A nanobody against Imperialibacter thiamine pyrophosphokinase

Target, thiamine pyrophosphokinase from Imperialibacter (possibly one domain of it): MSSHHIVRDEQEPALLVLNATWLRNETLASLLEWSPTIVVPAGEVEVLTTLGIKPDVVVATHEEKMEHAAIWEAFAPLTILERTSEQPAVIAALHYLLANKYKAVNIFASPFDLSLSEFALFFANMDIVFYSEGSRWLWIRQGKYSKWLPAGTKLSIKSLDEPQEFMWSGFTAKPPKQLLDKATLSIGKDSLVSIQSGQPFLLEEQL

Starting nanobody, numbered sequentially along the chain: QVQLVESGGGLVQPGRSLRLSCAASGYLFRKFSAAWYRQAPGKQRELVASIDFGGSTKYADSVKGRFTISRDNGKNTVYLQMNSLKPEDTAVYYCNVALFKYWGQGTQVTVSS

Here is the predicted structure of the unmutated complex.
């Protein structure tokens, strides 16, 4: 089709749909406009296809695969990624994406519904963004965030290693230096804000 | 960034046929369901036909047996074959893809003696 295959060595972020009903939200659905690889656990396939979307990869136990094999034949080409019942679908999916050289993934899930202690390998090797119905959560790998933000912007910070120490600048009302869990920050006027810790953290941006 | 271009409309006499085409820019129709809608002046836009990524079709009762939706994933195109056209089929016809609420300019179909 196109002589412009120069960028094909860099894959677009995959979309890991742990909750397919969230695609009814227009902002979240816009992530499909770039035709990402769509990865979905077996239990979400029916919702996804009802919305008119074909998965590329289905993460399924052996039992789920055998139960749905005939129905899923209609979705060719399709990769069925088998997992054990003990392995979370999200973890199986991330191993698959890492093995297939994906450098980024957008995950439809709240990070607080996941066991993020199991994500260390993936945080180290991939850019991961969690999307929920009102916000996205960024993994700040370097422990430093700096951005010019307009007045009225709200941010939330979630510590993974409790307690965690932070250095703040550019905010009108600063949280304490040590967080046990989460803090929400508001920007009182247009400013360059900085959030720094000696360890990584999650940052929420409203959508 | 989603661009949909409808074509193939025109003025025809009752009982004649038209074939509408919908080309999508840069998108893989293979991965998404597609549909044709129509809107007559002063009326709400209504679903005419849909085709899913596996090829299963659905039709409005008013067009069953006369209209056929199809797709050619190699050409990234969806078609609507409209046979036995009636004056009540007069409308602007639009195509659409899955969840996306993007509408093109549409193509006018006028059935008049």
């Amino acid at each position: 089709m196109s002589s412009h295959h120069i960028v094909r060595d860099e894959q677009e972020p995959a979309l890991l749909v742990l909750n397919a009903t969230w695609l009814r939200n227009e902002t979240l659905a816009s992530l499909l406009e770039w035709s990402p690889t769509i990865v979905v656990p077996a239990g979400e396939v029916e919702v996804l296809t009802t919305l008119g979307i074909k998965p590329d990869v289905v993460v399924a136990t052996h039992e789920e695969k055998m139960e749905h094999a005939a129905i899923w034949e209609a979705f060719a080409p399709l990769t069925i990624l088998e997992r054990t019942s003990e392995q979370p679908a999200v973890i199986a999916a991330l191993h698959y994406l890492l093995a297939n050289k994906y450098k980024a993934v957008n995950i439809f899930a709240s990070p607080f519904d996941l066991s993020l202690s199991e994500f260390a390998l993936f945080f180290a090797n991939m850019d991961i963004v969690f999307y929920s119905e009102g916000s996205r959560w960024l993994w700040i790998r370097q422990g430093k965030y700096s951005k010019w933000l307009p007045a009225g912007t709200k941010l939330s910070i979630k510590s993974l290693d409790e307690p965690q120490e932070f250095m703040w600048s550019g905010f009108t009302a600063k949280p304490p230096k040590q967080l046990l869990d989460k803090a929400t920050l508001s920007i009182g006027k247009d400013s360059l804000v900085s959030i720094q810790s000696g360890q990584p953290f999650l940052l929420e941006e409203q959508l | 960034q989603v661009q949909l271009v409808e074509s193939g409309g025109g003025l025809v006499q009752p009982g004649r046929s038209l074939r509408l085409s919908c080309a999508a820019s840069g998108y893989l129709f293979r991965k998404f369901s597609a549909a044709w809608y129509r809107q007559a002046p002063g009326k709400q836009r209504e679903l005419v036909a849909s085709i899913d990524f596996g090829g299963s079709t659905k039709y409005a009762d008013s067009v069953k047996g006369r209209f056929t939706i199809s797709r050619d994933n190699g050409k990234n195109t969806v078609y609507l074959q409209m046979n036995s056209l009636k004056p009540e089929d007069t409308a602007v016809y639009y195509c659409n893809v899955a969840l996306f609420k993007y509408w093109g300019q549409g193509t006018q179909v006028t059935v008049s003696s």

All structures and outcomes here were predicted rather than measured, and real binding may differ.

Mutant 1. Judged against the starting design, the K31F mutant's predicted hold on the target was far looser. In CDR1, K31 had formed a salt bridge with target D56, hydrogen-bonded to the backbone of target P36 and paired backbones with target K54. Phenylalanine offers neither a charge nor a side-chain donor, which probably explained the loss, although the mutant could not be placed reliably on the target. The starting design remained the current lead.

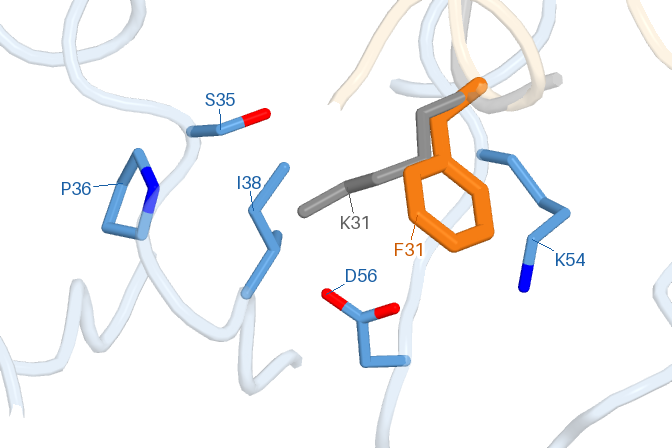
K31F laid onto the earlier pose near target P36, K54 and D56, with the old side chain gray, the new one orange and target residues blue. Here and below, any dashes link polar atoms that lie close in one sampled model; the text counts only contacts that most of the models share.

Mutant 2. Much weaker binding was computed for S33P/A98Y. In CDR1, S33 had rested against target G52 and shared a backbone hydrogen bond with it, while A98 in CDR3 had only grazed target L51 and G52. No dependable complex emerged. Proline may have disrupted the backbone pairing, or tyrosine may have been too bulky.

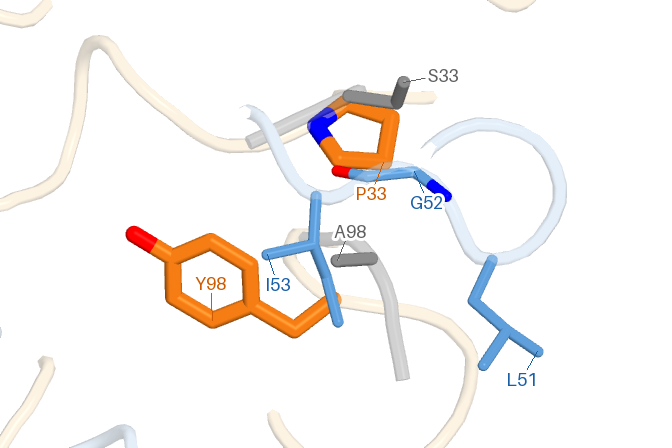
S33P/A98Y laid onto the earlier pose beside target L51, G52 and I53.

Mutant 3. With S33P alone, the interface was predicted to be far less stable. The binding geometry again became uncertain, so proline was sufficient for a large loss. Lacking an amide hydrogen and restricting the main chain, it probably could not sustain the pairing with target G52.

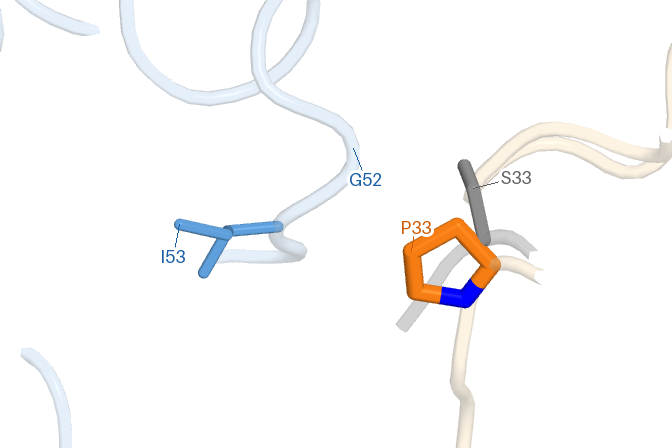
S33P laid onto the earlier pose beside target G52 and I53.

Mutant 4. Relative to the current lead, L99D had a much looser modelled hold. L99 in CDR3 had nestled among target L23, A29, L51 and I53. The mutant found no convincing placement, plausibly because burying a carboxylate in this nonpolar patch would strip away its water without supplying a partner.

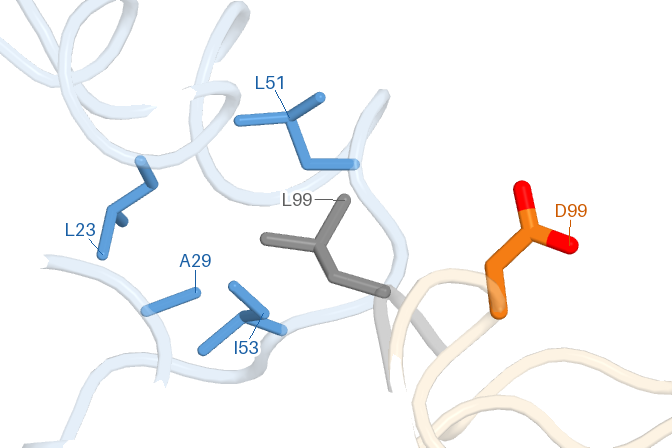
L99D laid onto the earlier pose among target L23, A29, L51 and I53.

Mutant 5. For F53Y/Y102I, computation gave far weaker binding. F53 in CDR2 had lain against target T49, G52, I53, K54 and F75, and Y102 in CDR3 had touched and hydrogen-bonded to target E33. An added hydroxyl may have suited the first site poorly, while isoleucine could not keep the side-chain bond at the second. With no trustworthy pose and no separate tests, the cause stayed open.

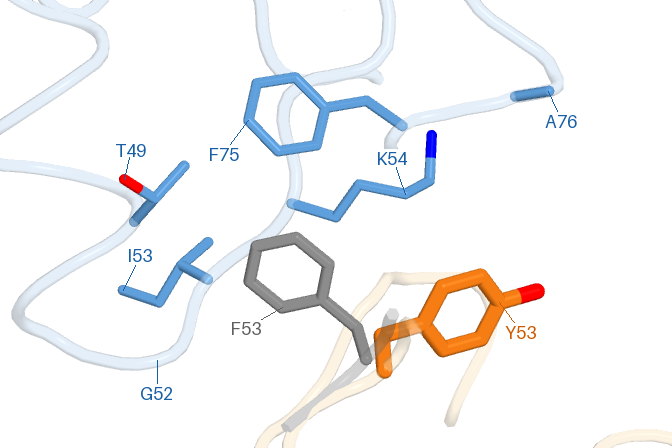
F53Y laid onto the earlier pose near target T49, I53, K54 and F75.

Mutant 6. After Y27L, the interface was expected to be more stable. Y27 in CDR1 had made no lasting contact, and leucine merely brushed target S35. Its neighbours gained more: binder G26 paired backbones with target W34, and binder L28 settled against target S35 with a backbone hydrogen bond. The smaller side chain may have let the loop lie closer, outweighing the loss of binder L99's contact with target L23 and of binder F100's packing and Y102's hydrogen bond at target E33. This mutant became the current lead.

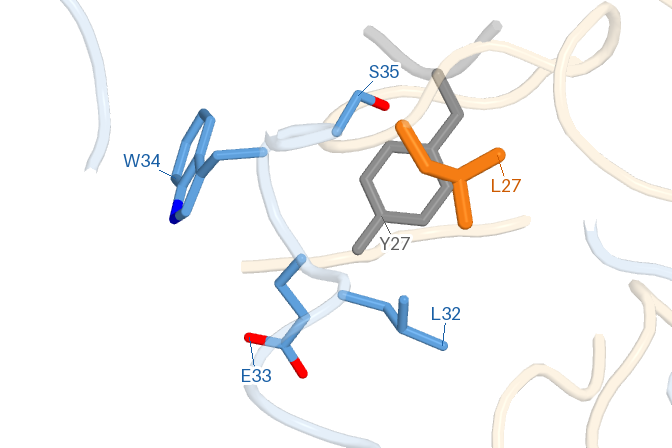
Y27L beside target L32, E33, W34 and S35.

Mutant 7. Judged against that lead, G26R had a firmer predicted hold. Arginine kept glycine's backbone bond to target W34, added packing against that residue and formed a salt bridge with target E33. Binder Y102 also regained its bond to E33. A long cationic side chain apparently suited a position within reach of both a tryptophan and a carboxylate, and G26R was carried forward.

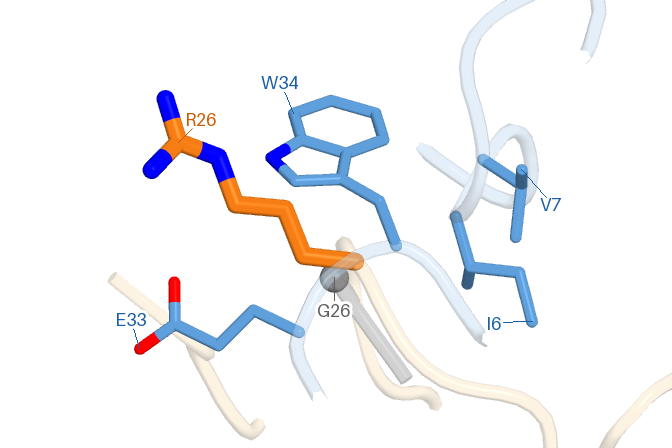
G26R beside target E33 and W34.

Mutant 8. Weaker binding was computed for L28N/A98P. Asparagine preserved the backbone bond to target S35 but lost leucine's packing against target V7 and S35. Proline gave up the contact that binder A98 by then made with target G52, and the adjacent L99 parted from target L51. Either substitution could have been responsible, and neither was kept.

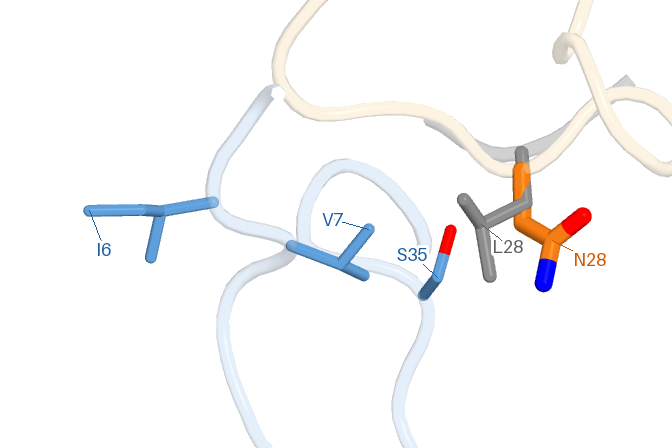
L28N near target I6, V7 and S35.

Mutant 9. The modelled interface after L28Q was about as stable as before. Glutamine retained both the backbone bond and the packing at target S35, though not the contact with target V7. This suggested that V7 contributed little and that a polar side chain was acceptable here. The current lead kept leucine.

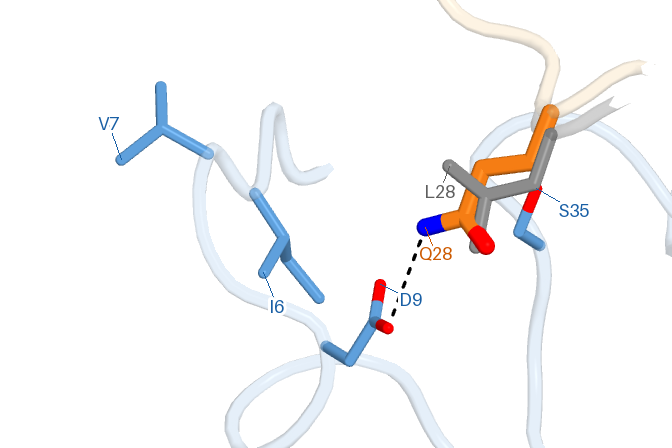
L28Q near target V7, D9 and S35.

Mutant 10. Compared with the current lead, K31S was predicted to hold the target far more loosely. No reliable arrangement was found. Serine, though polar, is uncharged and was probably too short to replace lysine's links to target D56 and the P36 backbone.

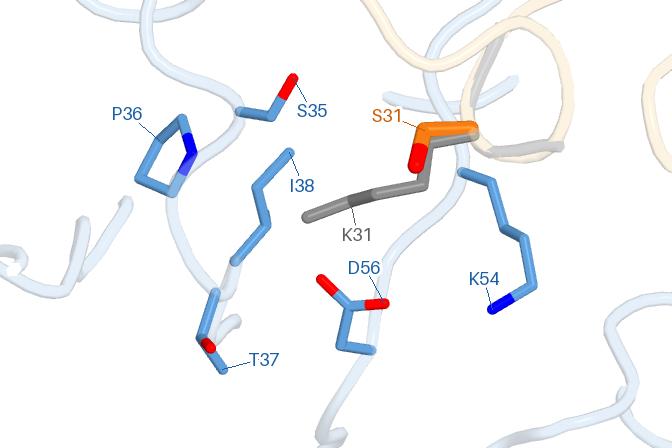
K31S near target P36, K54 and D56.

Mutant 11. For R26G/L99G, the computed binding was weaker. Glycine at binder position 26 lost the salt bridge to target E33 and the contacts with target W34. Glycine at 99 abandoned target L51 and I53, and its neighbours A98 and F100 came away from target G52 and L32, respectively. New packing of binder Y102 against E33 evidently did not compensate, although the cost could not be divided between the substitutions.

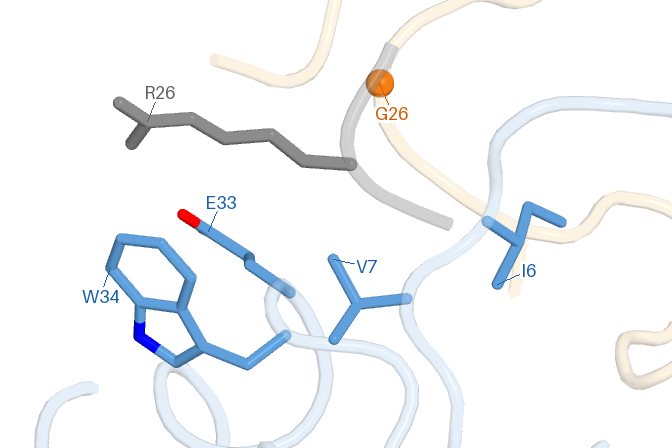
R26G beside target E33 and W34.

Mutant 12. K31V/G54F left an interface predicted to be far less stable. The complex could not be modelled with confidence. Valine could not reproduce lysine's salt bridge to target D56, in keeping with the earlier losses at this position. However, phenylalanine might also have crowded CDR2, where G54 had just reached target A74.

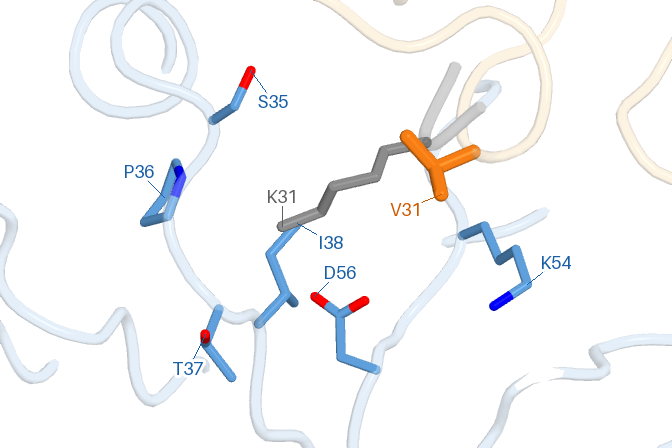
K31V near target P36, K54 and D56.

Mutant 13. Against the current lead, the expected hold of A98H/K101Y was looser. Histidine exchanged alanine's packing against target G52 for a glancing contact with target L51. Binder K101 had formed a salt bridge with target E26, whereas tyrosine leaned on E26 and hydrogen-bonded to the backbone of target R24. The lost charge pair, the extra bulk at 98 or both may have mattered, and the lead stood.

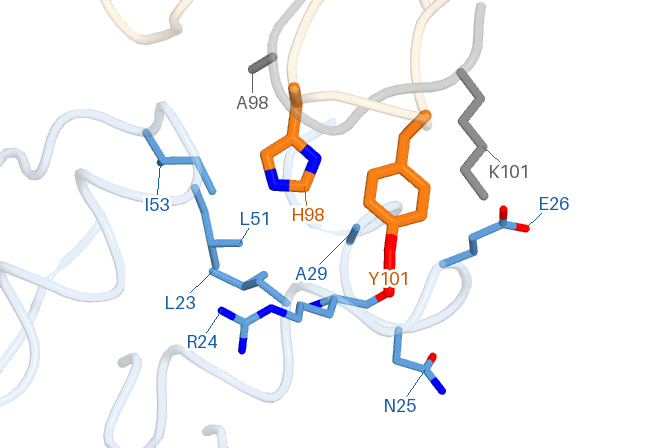
A98H/K101Y near target R24, E26 and L51.

Mutant 14. Tighter binding was computed for F32I/S33R. Arginine maintained serine's backbone pairing and packing with target G52 and added hydrogen bonds to the backbones of target T49 and T50. These lay at the end of a helix, where exposed carbonyls can suit a guanidinium group. Isoleucine kept phenylalanine's contact with target I53 but not with target L32. Elsewhere, binder V2 gained a backbone bond to target E33 and binder L99 met target A29, while binder F100 left L32 and Y102 lost its bond to E33. Arginine offered a plausible explanation but was not tested alone, and both substitutions entered the current lead.

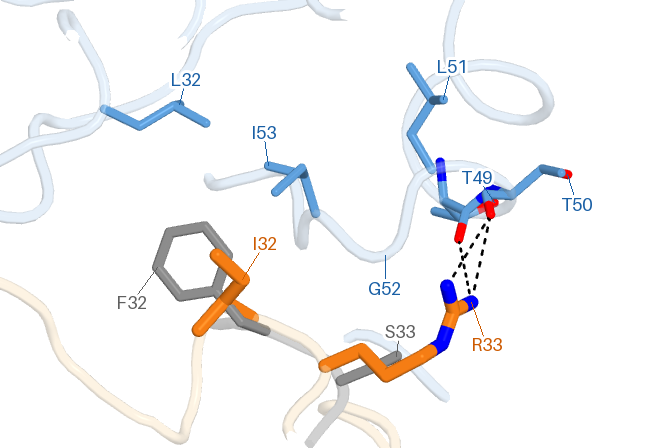
F32I/S33R beside target L32, T49, T50, G52 and I53.

Mutant 15. After G54A, the predicted stability of the interface was essentially unchanged. Alanine, like glycine, only skimmed target A74. Binder R30 approached the like-charged target K54, and the bonds from binder V2 to target E33 and binder R33 to target T49 disappeared, all without evident net cost. The substitution was not retained.

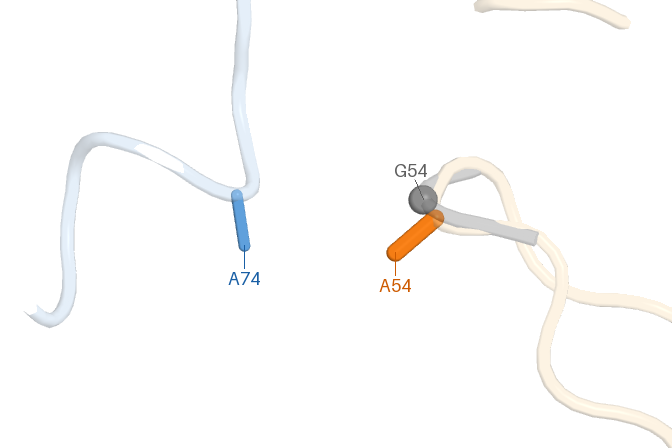
G54A beside target A74.

Mutant 16. Measured against the current lead by prediction, L28D held the target more loosely. Aspartate kept the backbone bond to target S35 but lost leucine's packing there. The links from binder V2 to target E33 and binder L99 to target A29 also went, although binder K31 and F100 gained packing against target K54 and L32, respectively. A short, charged side chain probably covered S35 poorly, and leucine stayed.

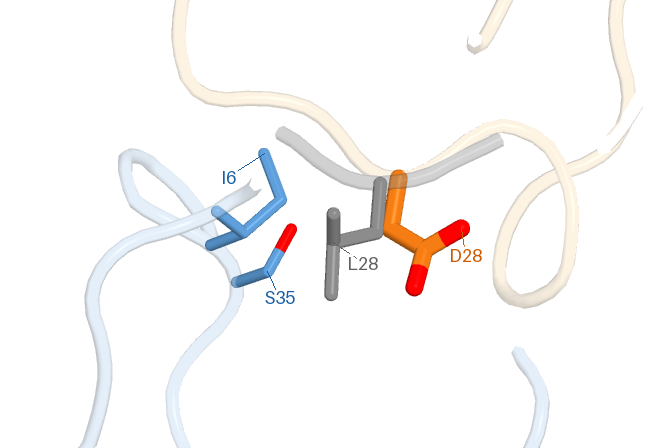
L28D near target I6 and S35.

Mutant 17. For K31H/I32F, computation indicated weaker binding. Histidine preserved the backbone pairing with target K54 and lay against target S35, I38 and D56, but a hydrogen bond replaced the salt bridge to D56, and the bond to target P36 vanished. The restored phenylalanine recovered target L32, while at target E33 binder Y102 regained its bond and V2 lost its own. Histidine seemed only a partial substitute for lysine, although the reversion at 32 might have contributed. Neither substitution was kept.

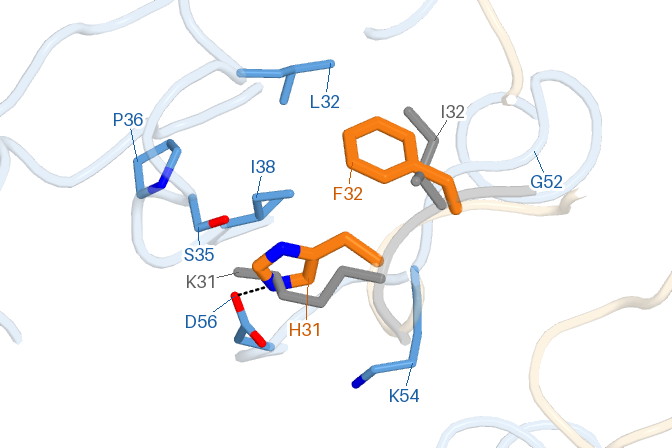
K31H/I32F near target L32, S35, I38, K54 and D56.

Mutant 18. With L28Q, now made in the lead carrying F32I/S33R, the modelled interface was about as stable as before. Glutamine again matched leucine's backbone bond and packing at target S35. Its extra methylene may have preserved a contact that asparagine and aspartate had lost. The current lead was unchanged.

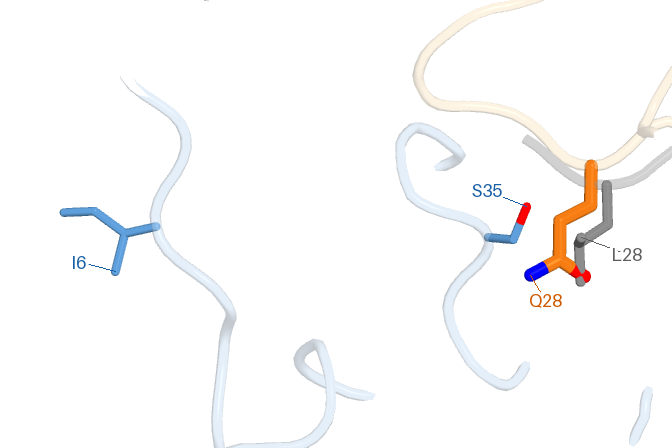
L28Q near target I6 and S35.

The best design overall was mutant 14, which carried G26R/Y27L/F32I/S33R. It was predicted to bind far better than the starting nanobody, with moderate confidence in its modelled interface.

Final nanobody: QVQLVESGGGLVQPGRSLRLSCAASRLLFRKIRAAWYRQAPGKQRELVASIDFGGSTKYADSVKGRFTISRDNGKNTVYLQMNSLKPEDTAVYYCNVALFKYWGQGTQVTVSS

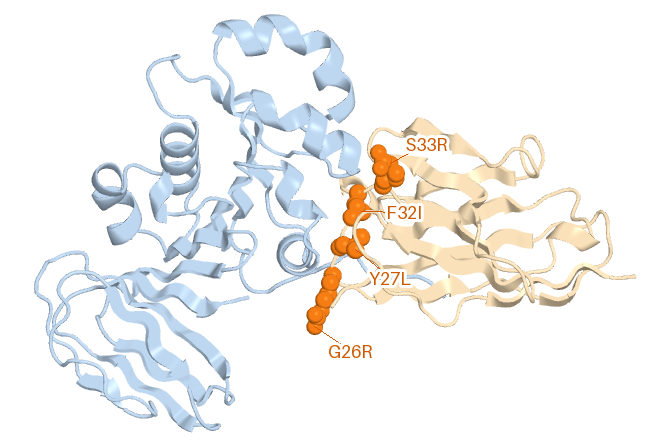
The final complex, with the target pale blue, the binder pale orange and the side chains of G26R/Y27L/F32I/S33R as orange spheres.

The predictions favored a binder whose CDR1 backbone bonded to target W34, S35, G52 and K54, supported by long cationic side chains. Lysine at binder position 31, facing target D56 and P36, was the clearest requirement, since every mutant lacking it fared worse. Arginine suited position 26, beside target E33 and W34, and leucine did better than tyrosine at 27. Arginine at 33, reaching target T49 and T50, was favored together with isoleucine at 32. Position 28 accepted leucine or glutamine, both able to pack against target S35.

Beyond CDR1, the favored designs kept hydrophobic binder L99 against target L51 and I53, aromatic F53 among target T49, K54 and F75, and small residues at 54 and 98, although the evidence at binder positions 53 and 98 came only from paired substitutions. The predictions argued against removing the lysine at 31, placing proline at 33, or introducing aspartate at 28 or 99.